# Mutating a minibinder against a SnoaL-like protein

The target is a SnoaL-like domain-containing protein from the Terrabacteria group.

Target sequence: MTALDTITRYYDGCSTGDVELMVSTLDADVVHWFLAPNPGSAAVRGGEHLARYWRKVQAMIDARWVVDHCLAGDGEAVIEWTMYWTADGARVATRGAEWFTFSTDGLISEIRSYYQQRPETTELDGFPYAGRGYSVSG

Starting minibinder: GKEQAMKSVREIVAEVAPKIAEKDKADLNRIRDIFVNAIDEERKLTDAEEAELAALKEKYAGNIYMRYVLFNARFVYRMFLDDN

Here is the predicted structure of the unmutated complex.
Amino acid sequence: MTALDTITRYYDGCSTGDVELMVSTLDADVVHWFLAPNPGSAAVRGGEHLARYWRKVQAMIDARWVVDHCLAGDGEAVIEWTMYWTADGARVATRGAEWFTFSTDGLISEIRSYYQQRPETTELDGFPYAGRGYSVSG
Amino acid sequence: GKEQAMKSVREIVAEVAPKIAEKDKADLNRIRDIFVNAIDEERKLTDAEEAELAALKEKYAGNIYMRYVLFNARFVYRMFLDDN
């Protein structure tokens, strides 16, 4: 099971609100860090807690996460993702990056999340997403 | 918990306040108070509060900072209420 396979299963769980799937990818003591300012909470701790947190988020805003790019090695991975979600009846995209670390059992043990929290699409200014092979809808 | 959620709403408003025109700060503070009071009292928003927030959302549809506050304060409130 590769780091990318584990991360992909995690985001599939997030996108469907599947708590059991998410928990199966998470260390029991996982910590998810948010980039300030973050209105949701400070760090979310615990695999069950984090999975239920994402289920609530998914249900609230119809969120779907797509992994657009991944670099992995030596018990770590960094990915670029796009979260597609609904703000005031409109579908918007939040582009971001996350660093993952893994336990010796290959479970996600830490997530450091880097994105802007806004009710509109947030992206790199001028970056040609479609031409570079990134998702553009979801 | 309740204290963390109230603190989060206050921080969201405080972060935005320097970016808001003086004439709009009363509305900004009203948004804060609506959500903080509901969290403190561990209750759903009233119909009157929801109507007031809907009117503010319309009034500030073109203001990125007010939209940020309205969205994120509600997010904190929803996450708190669902946990309780």

All structures and binding effects here are model predictions, and experiments might show something different.

## 1. S8D

S8, in the binder's first helix, only grazed target P39. Replacing it with aspartate left predicted binding essentially unchanged, and the starting design was kept. D8 hydrogen-bonded to the backbone of target G40, apparently for little net gain.

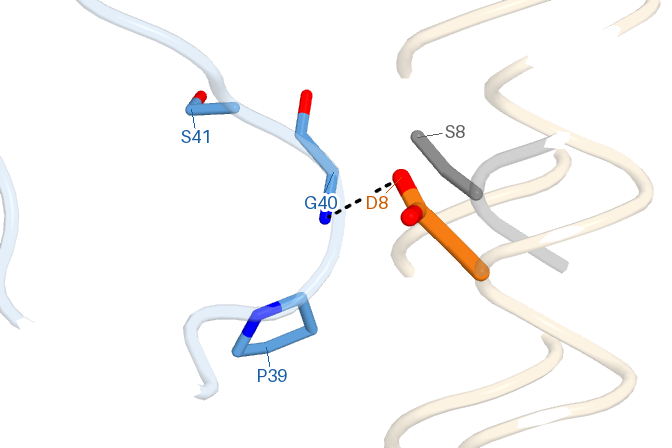
S8D beside target P39, G40 and S41, with the old side chain gray, the new one orange and target residues blue. Here and below, any dashes link polar atoms that lie close in one sampled model; the text counts only contacts that most of the models share.

## 2. F75L and M79A

Both mutations shrank side chains in the binder's fourth helix, where F75 lay against target V57 and M60, and M79 against target Y53 and K56. The calculation disfavored the pair, which was dropped. The mutant could not be placed reliably. Lost hydrophobic bulk is a likely cause, though neither mutation can be blamed individually.

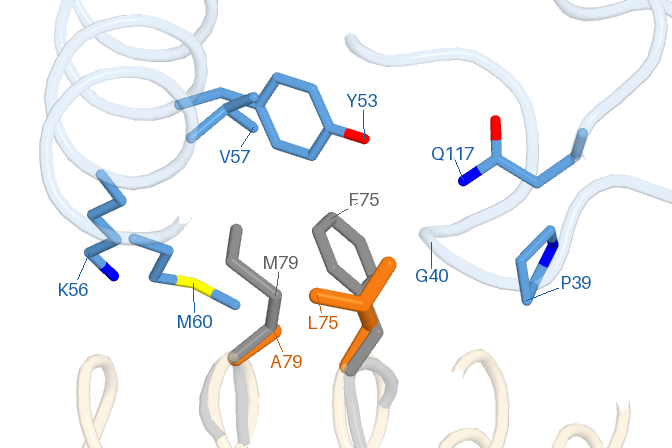
F75L and M79A, overlaid on the earlier design's pose, near target Y53, K56, V57 and M60.

## 3. F75N

This mutant changed only binder F75, the ring resting on target V57 and M60, to asparagine. Predicted binding was weaker, so phenylalanine stayed. No dependable binding mode emerged, probably because a small polar amide is a poor partner for valine and methionine.

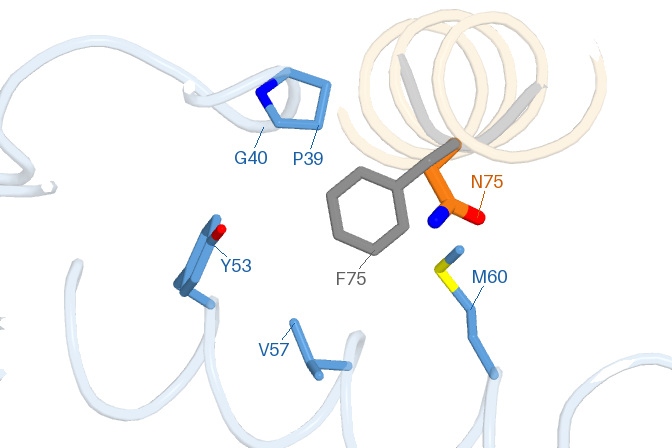
F75N, overlaid on the earlier design's pose, near target P39, V57 and M60.

## 4. F71S

One helical turn away, binder F71 contacted target W85 and P119. Substituting serine had a negative predicted effect and was rejected. The mutant's placement was uncertain, suggesting that these nonpolar target rings need a sizable hydrophobic partner.

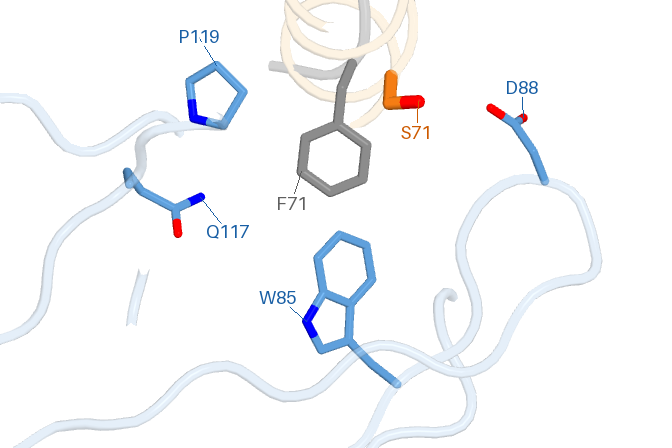
F71S with target W85, D88, Q117 and P119.

## 5. I64H and F75Y

I64, in the binder's fourth helix, brushed target R118 and E120, while F75 met target V57 and M60. Together the mutations were disfavored by the calculation, and neither was kept. The model found no convincing arrangement. Tyrosine's hydroxyl may be hard to bury here, but the histidine could also be responsible.

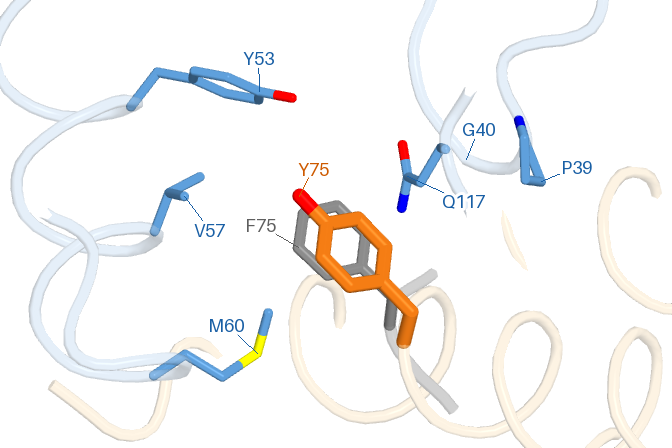
F75Y among target P39, Y53, V57 and M60.

## 6. S8F

Binder S8, in faint contact with target P39, now became phenylalanine. The predicted effect was neutral, and serine remained. F8 leaned on target G40, and binder R67 gained a hydrogen bond to the backbone of target P119. Extra bulk at position 8 seemed to be tolerated without being useful.

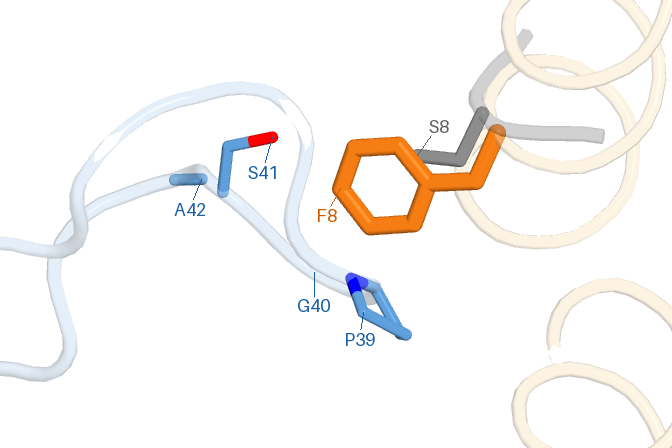
S8F beside target P39, G40, S41 and A42.

## 7. E11Q and Y68H

E11, in the binder's first helix, had no consistent target contact, and Y68, in the fourth, rested against target Q117. Predicted binding was stronger, making this mutant the best design so far. Q11 still had no regular partner, whereas H68 contacted target Q117, R118 and P119. The smaller ring may fit that loop better, although the charge removed at position 11 could also have contributed.

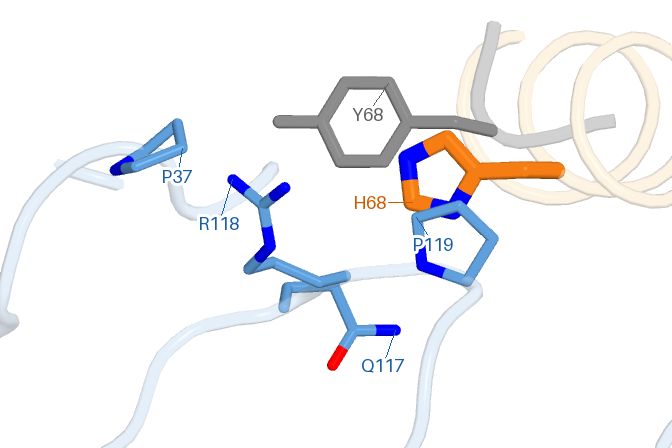
Y68H with target P37, Q117, R118 and P119.

## 8. S8D

Aspartate again replaced binder S8, which still just skimmed target P39, this time with Q11 and H68 present. The calculation favored the mutation, and it was carried forward. D8 lay against target P39 and hydrogen-bonded to target S41, while binder Q4 gained a hydrogen bond to S41 and contact with target A42. The contrast with the first mutant suggests that a mutation's value depends on its background, here perhaps the loss of the nearby negative charge of binder E11.

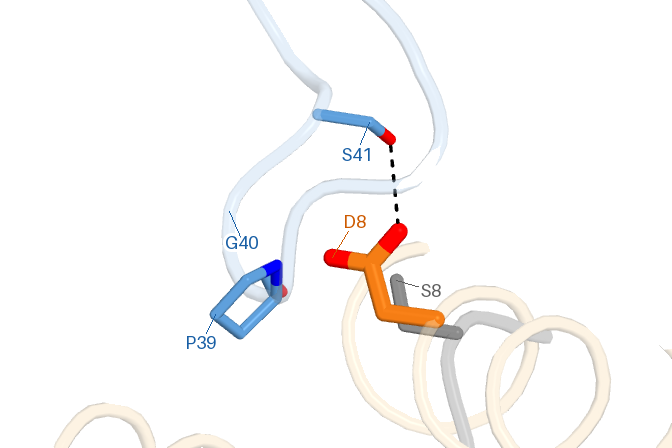
S8D next to target P39, G40 and S41.

## 9. D83P

D83, in the binder's C-terminal tail, formed a salt bridge with target K56. Proline there had a positive predicted effect and joined the best design so far. P83 hardly reached the lysine, but the backbone of binder D82 now hydrogen-bonded to it. Proline restricts backbone motion and may have set up that bond, outweighing the loss of an exposed salt bridge.

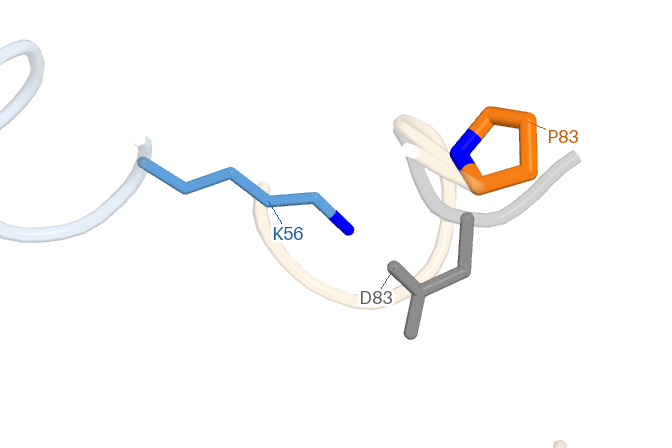
D83P beside target K56.

## 10. D8P

Proline next replaced binder D8, which touched target P39 and hydrogen-bonded to target S41. Predicted binding was much weaker, so aspartate was retained. P8 made only glancing contact with target N38, P39 and G40, and binder Q4 lost its hold on target S41 and A42. Lacking a backbone NH, proline probably distorted the first helix as well as removing the side-chain hydrogen bond.

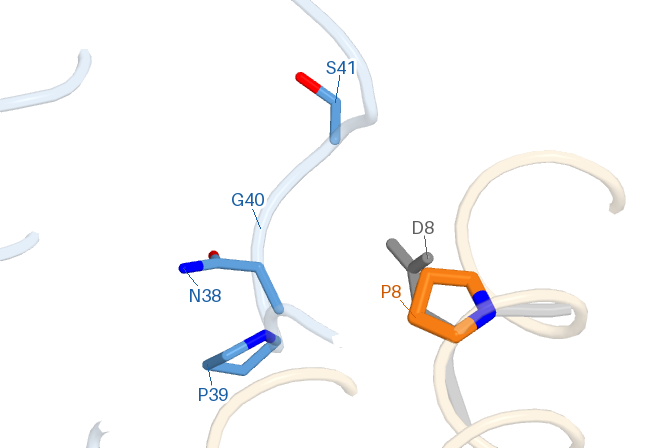
D8P with target N38, P39, G40 and S41.

## 11. Q4H

Near the binder's N-terminus, Q4 hydrogen-bonded to target S41 and touched target A42. Histidine was favored by the calculation and adopted. H4 kept the S41 bond, nestled against both residues and added a bond to the A42 backbone. Binder D8 also gained a hydrogen bond to the backbone of target S41, and the backbone of binder M79 bonded to target K56. A rigid ring able to donate and accept hydrogen bonds plausibly suits this loop better than flexible glutamine.

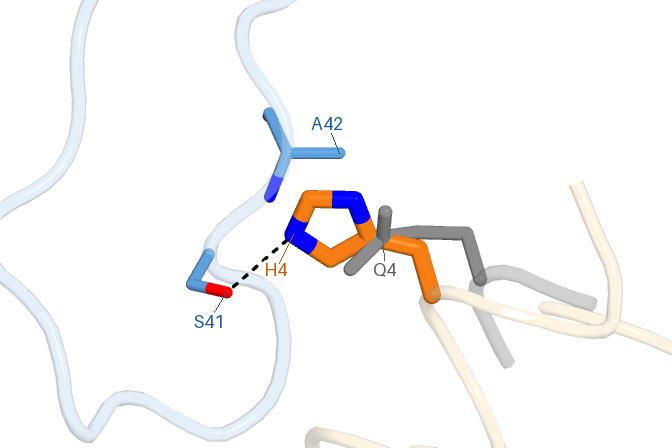
Q4H beside target S41 and A42.

## 12. F75V

Binder F75, by now surrounded by target P39, V57, M60 and I61, was changed to valine. The predicted effect was strongly negative, and the mutant was discarded. It had no trustworthy placement on the target. Hydrophobicity alone seems insufficient, since valine is probably too short to fill this site and is also a poorer helix former.

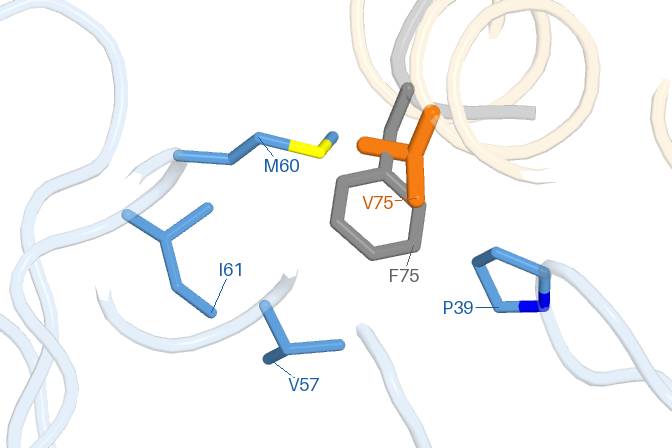
F75V among target P39, V57, M60 and I61.

## 13. E15I and N84L

E15, in the binder's first helix, made a salt bridge with target R118, and the binder's last residue, N84, lightly touched target K56. The calculation favored the double mutant, which became the best design so far. I15 gave up the salt bridge and met target P37, L84 settled against target Y53 and K56, and the backbone of binder R78 gained a hydrogen bond to K56. Either new hydrophobic contact, or both, could explain the gain.

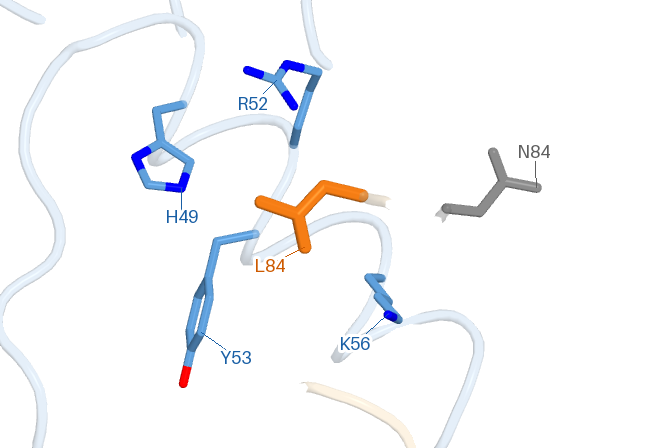
N84L with target H49, R52, Y53 and K56.

## 14. L84Q

Binder L84, lying against target Y53 and K56, became glutamine. Predicted binding weakened, and leucine stayed. Q84 only brushed target R52 and K56, and the backbone bond from binder R78 to K56 disappeared. Since both asparagine and glutamine made only slight contact here, the tyrosine ring and the lysine's hydrocarbon stem appear to prefer a nonpolar neighbor.

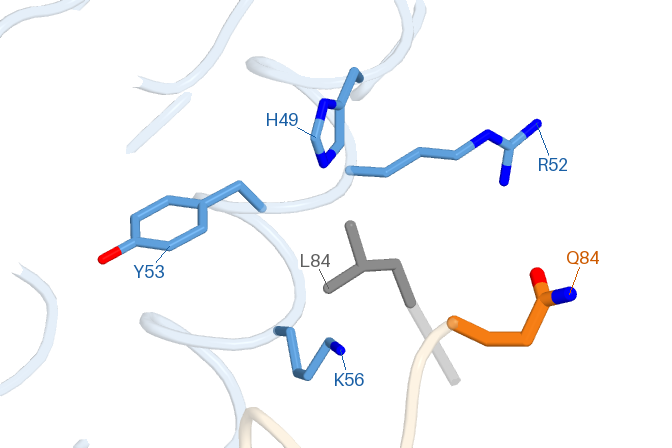
L84Q with target H49, R52, Y53 and K56.

## 15. I64S and P83G

Both binder residues made marginal contacts, I64 with target P119 and E120, and P83 with target K56. The predicted effect was negative, so the pair was set aside. Neither new residue touched the target consistently. Binder Y65 lost contact with target E120, and the backbones of binder R78 and M79 lost their bonds to K56. Glycine may have loosened the tail, or serine unsettled the fourth helix, but their effects cannot be separated.

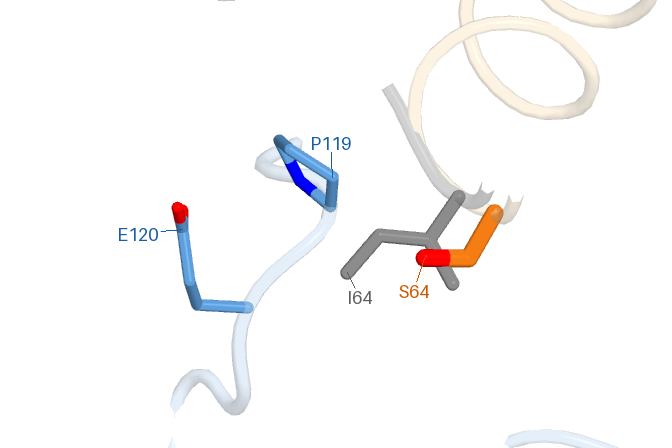
I64S near target P119 and E120.

## 16. F75K and D82I

Binder F75 sat among target P39, V57, M60 and I61, and the backbone of binder D82 hydrogen-bonded to target K56. The calculation heavily disfavored this mutant, and it went no further. Its position on the target was unresolved. Burying a charged lysine among nonpolar residues is the likelier problem, although D82I was never tested alone.

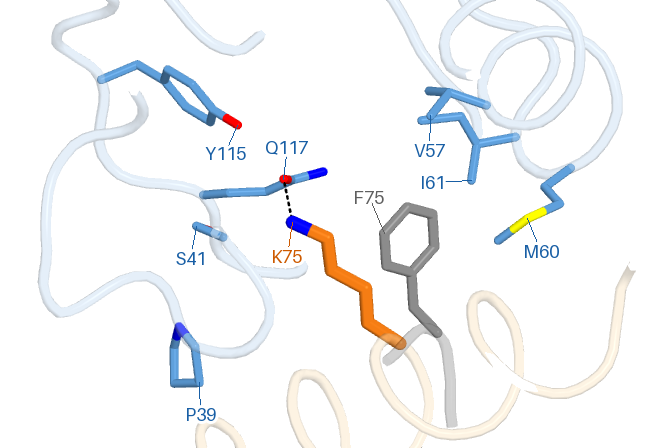
F75K among target P39, V57, M60 and I61.

## 17. R67K

R67, in the binder's fourth helix, had originally formed a salt bridge with target E120 but no longer had a lasting partner. Lysine made no appreciable difference to predicted binding and was not adopted. K67 likewise stayed free of the target, so the exchange probably had little to disturb.

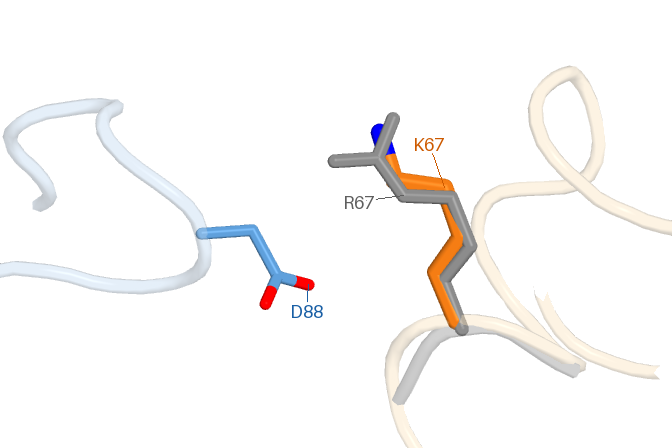
R67K with target D88.

## 18. R67T

The same unengaged binder arginine was changed to the short, uncharged threonine. The calculation showed no real preference, and arginine remained. T67 found no regular partner, though binder L84 picked up a contact with target H49. Neither length nor charge seemed important at position 67.

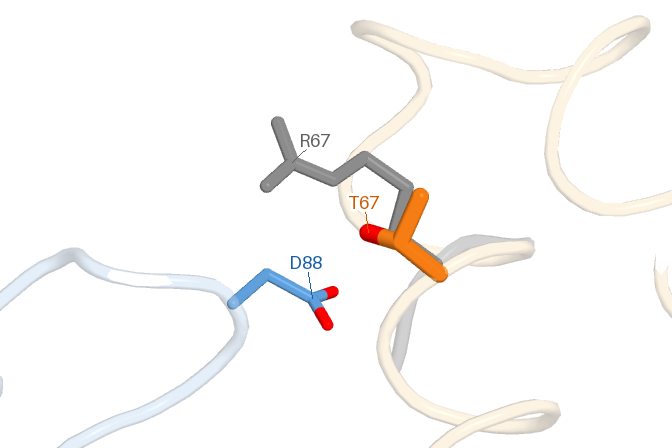
R67T with target D88.

## 19. D82W

Tryptophan replaced binder D82, whose backbone hydrogen-bonded to target K56. Predicted binding stayed about level, leaving the best design so far unchanged. W82 preserved the bond, and binder L84 added contacts with target H49 and R52. Because position 82 interacted through its backbone, its side chain may matter little.

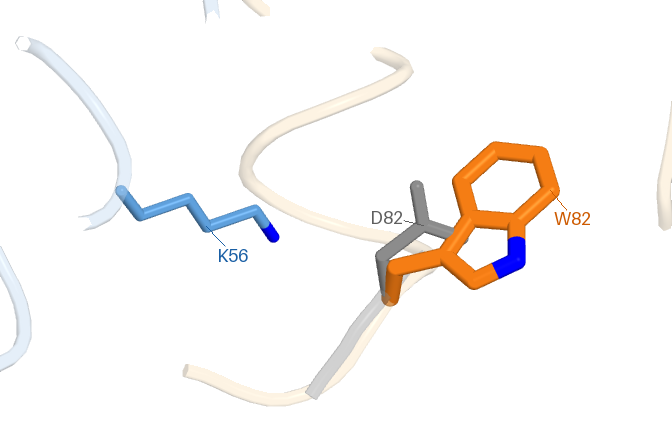
D82W beside target K56.

## What the predictions favor

The best design overall carried Q4H, S8D, E11Q, E15I, Y68H, D83P and N84L. Its interface was modelled with confidence, and its predicted binding was much stronger than the starting design's.

Final minibinder: GKEHAMKDVRQIVAIVAPKIAEKDKADLNRIRDIFVNAIDEERKLTDAEEAELAALKEKYAGNIYMRHVLFNARFVYRMFLDPL

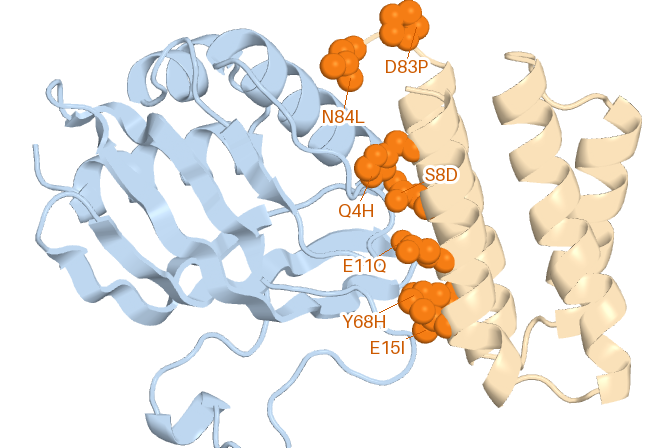
The final complex, with the target pale blue, the binder pale orange and side chains that differ from the start as orange spheres.

At the center, the predictions favor large hydrophobic side chains on the binder's fourth helix. F75 covered target P39, V57, M60 and I61, and F71 met target I61, W85 and A87. Every mutant that replaced either was disfavored. Binder M79 extended this surface to target Y53 and K56, though it was never varied alone. Binder Y65 and H68 lined the target loop from Q117 to E120.

Along the target loop from P37 to A42, the predictions favor hydrogen-bonding side chains at binder positions 4 and 8, with histidine and aspartate both engaging target S41. The loop's prolines had mostly nonpolar partners, including binder I12, I15 and V76. Around target Y53 and K56, the preferred tail had proline at 83 and leucine at 84, with nearby binder backbone groups accepting hydrogen bonds from the lysine.

The calculations argue against small or polar replacements for binder F71 and F75, proline at position 8, and a polar amide at 84. Positions 67 and 82 appeared more forgiving, and the salt bridges from binder E15 and D83 could be traded away in mutants with stronger predicted binding.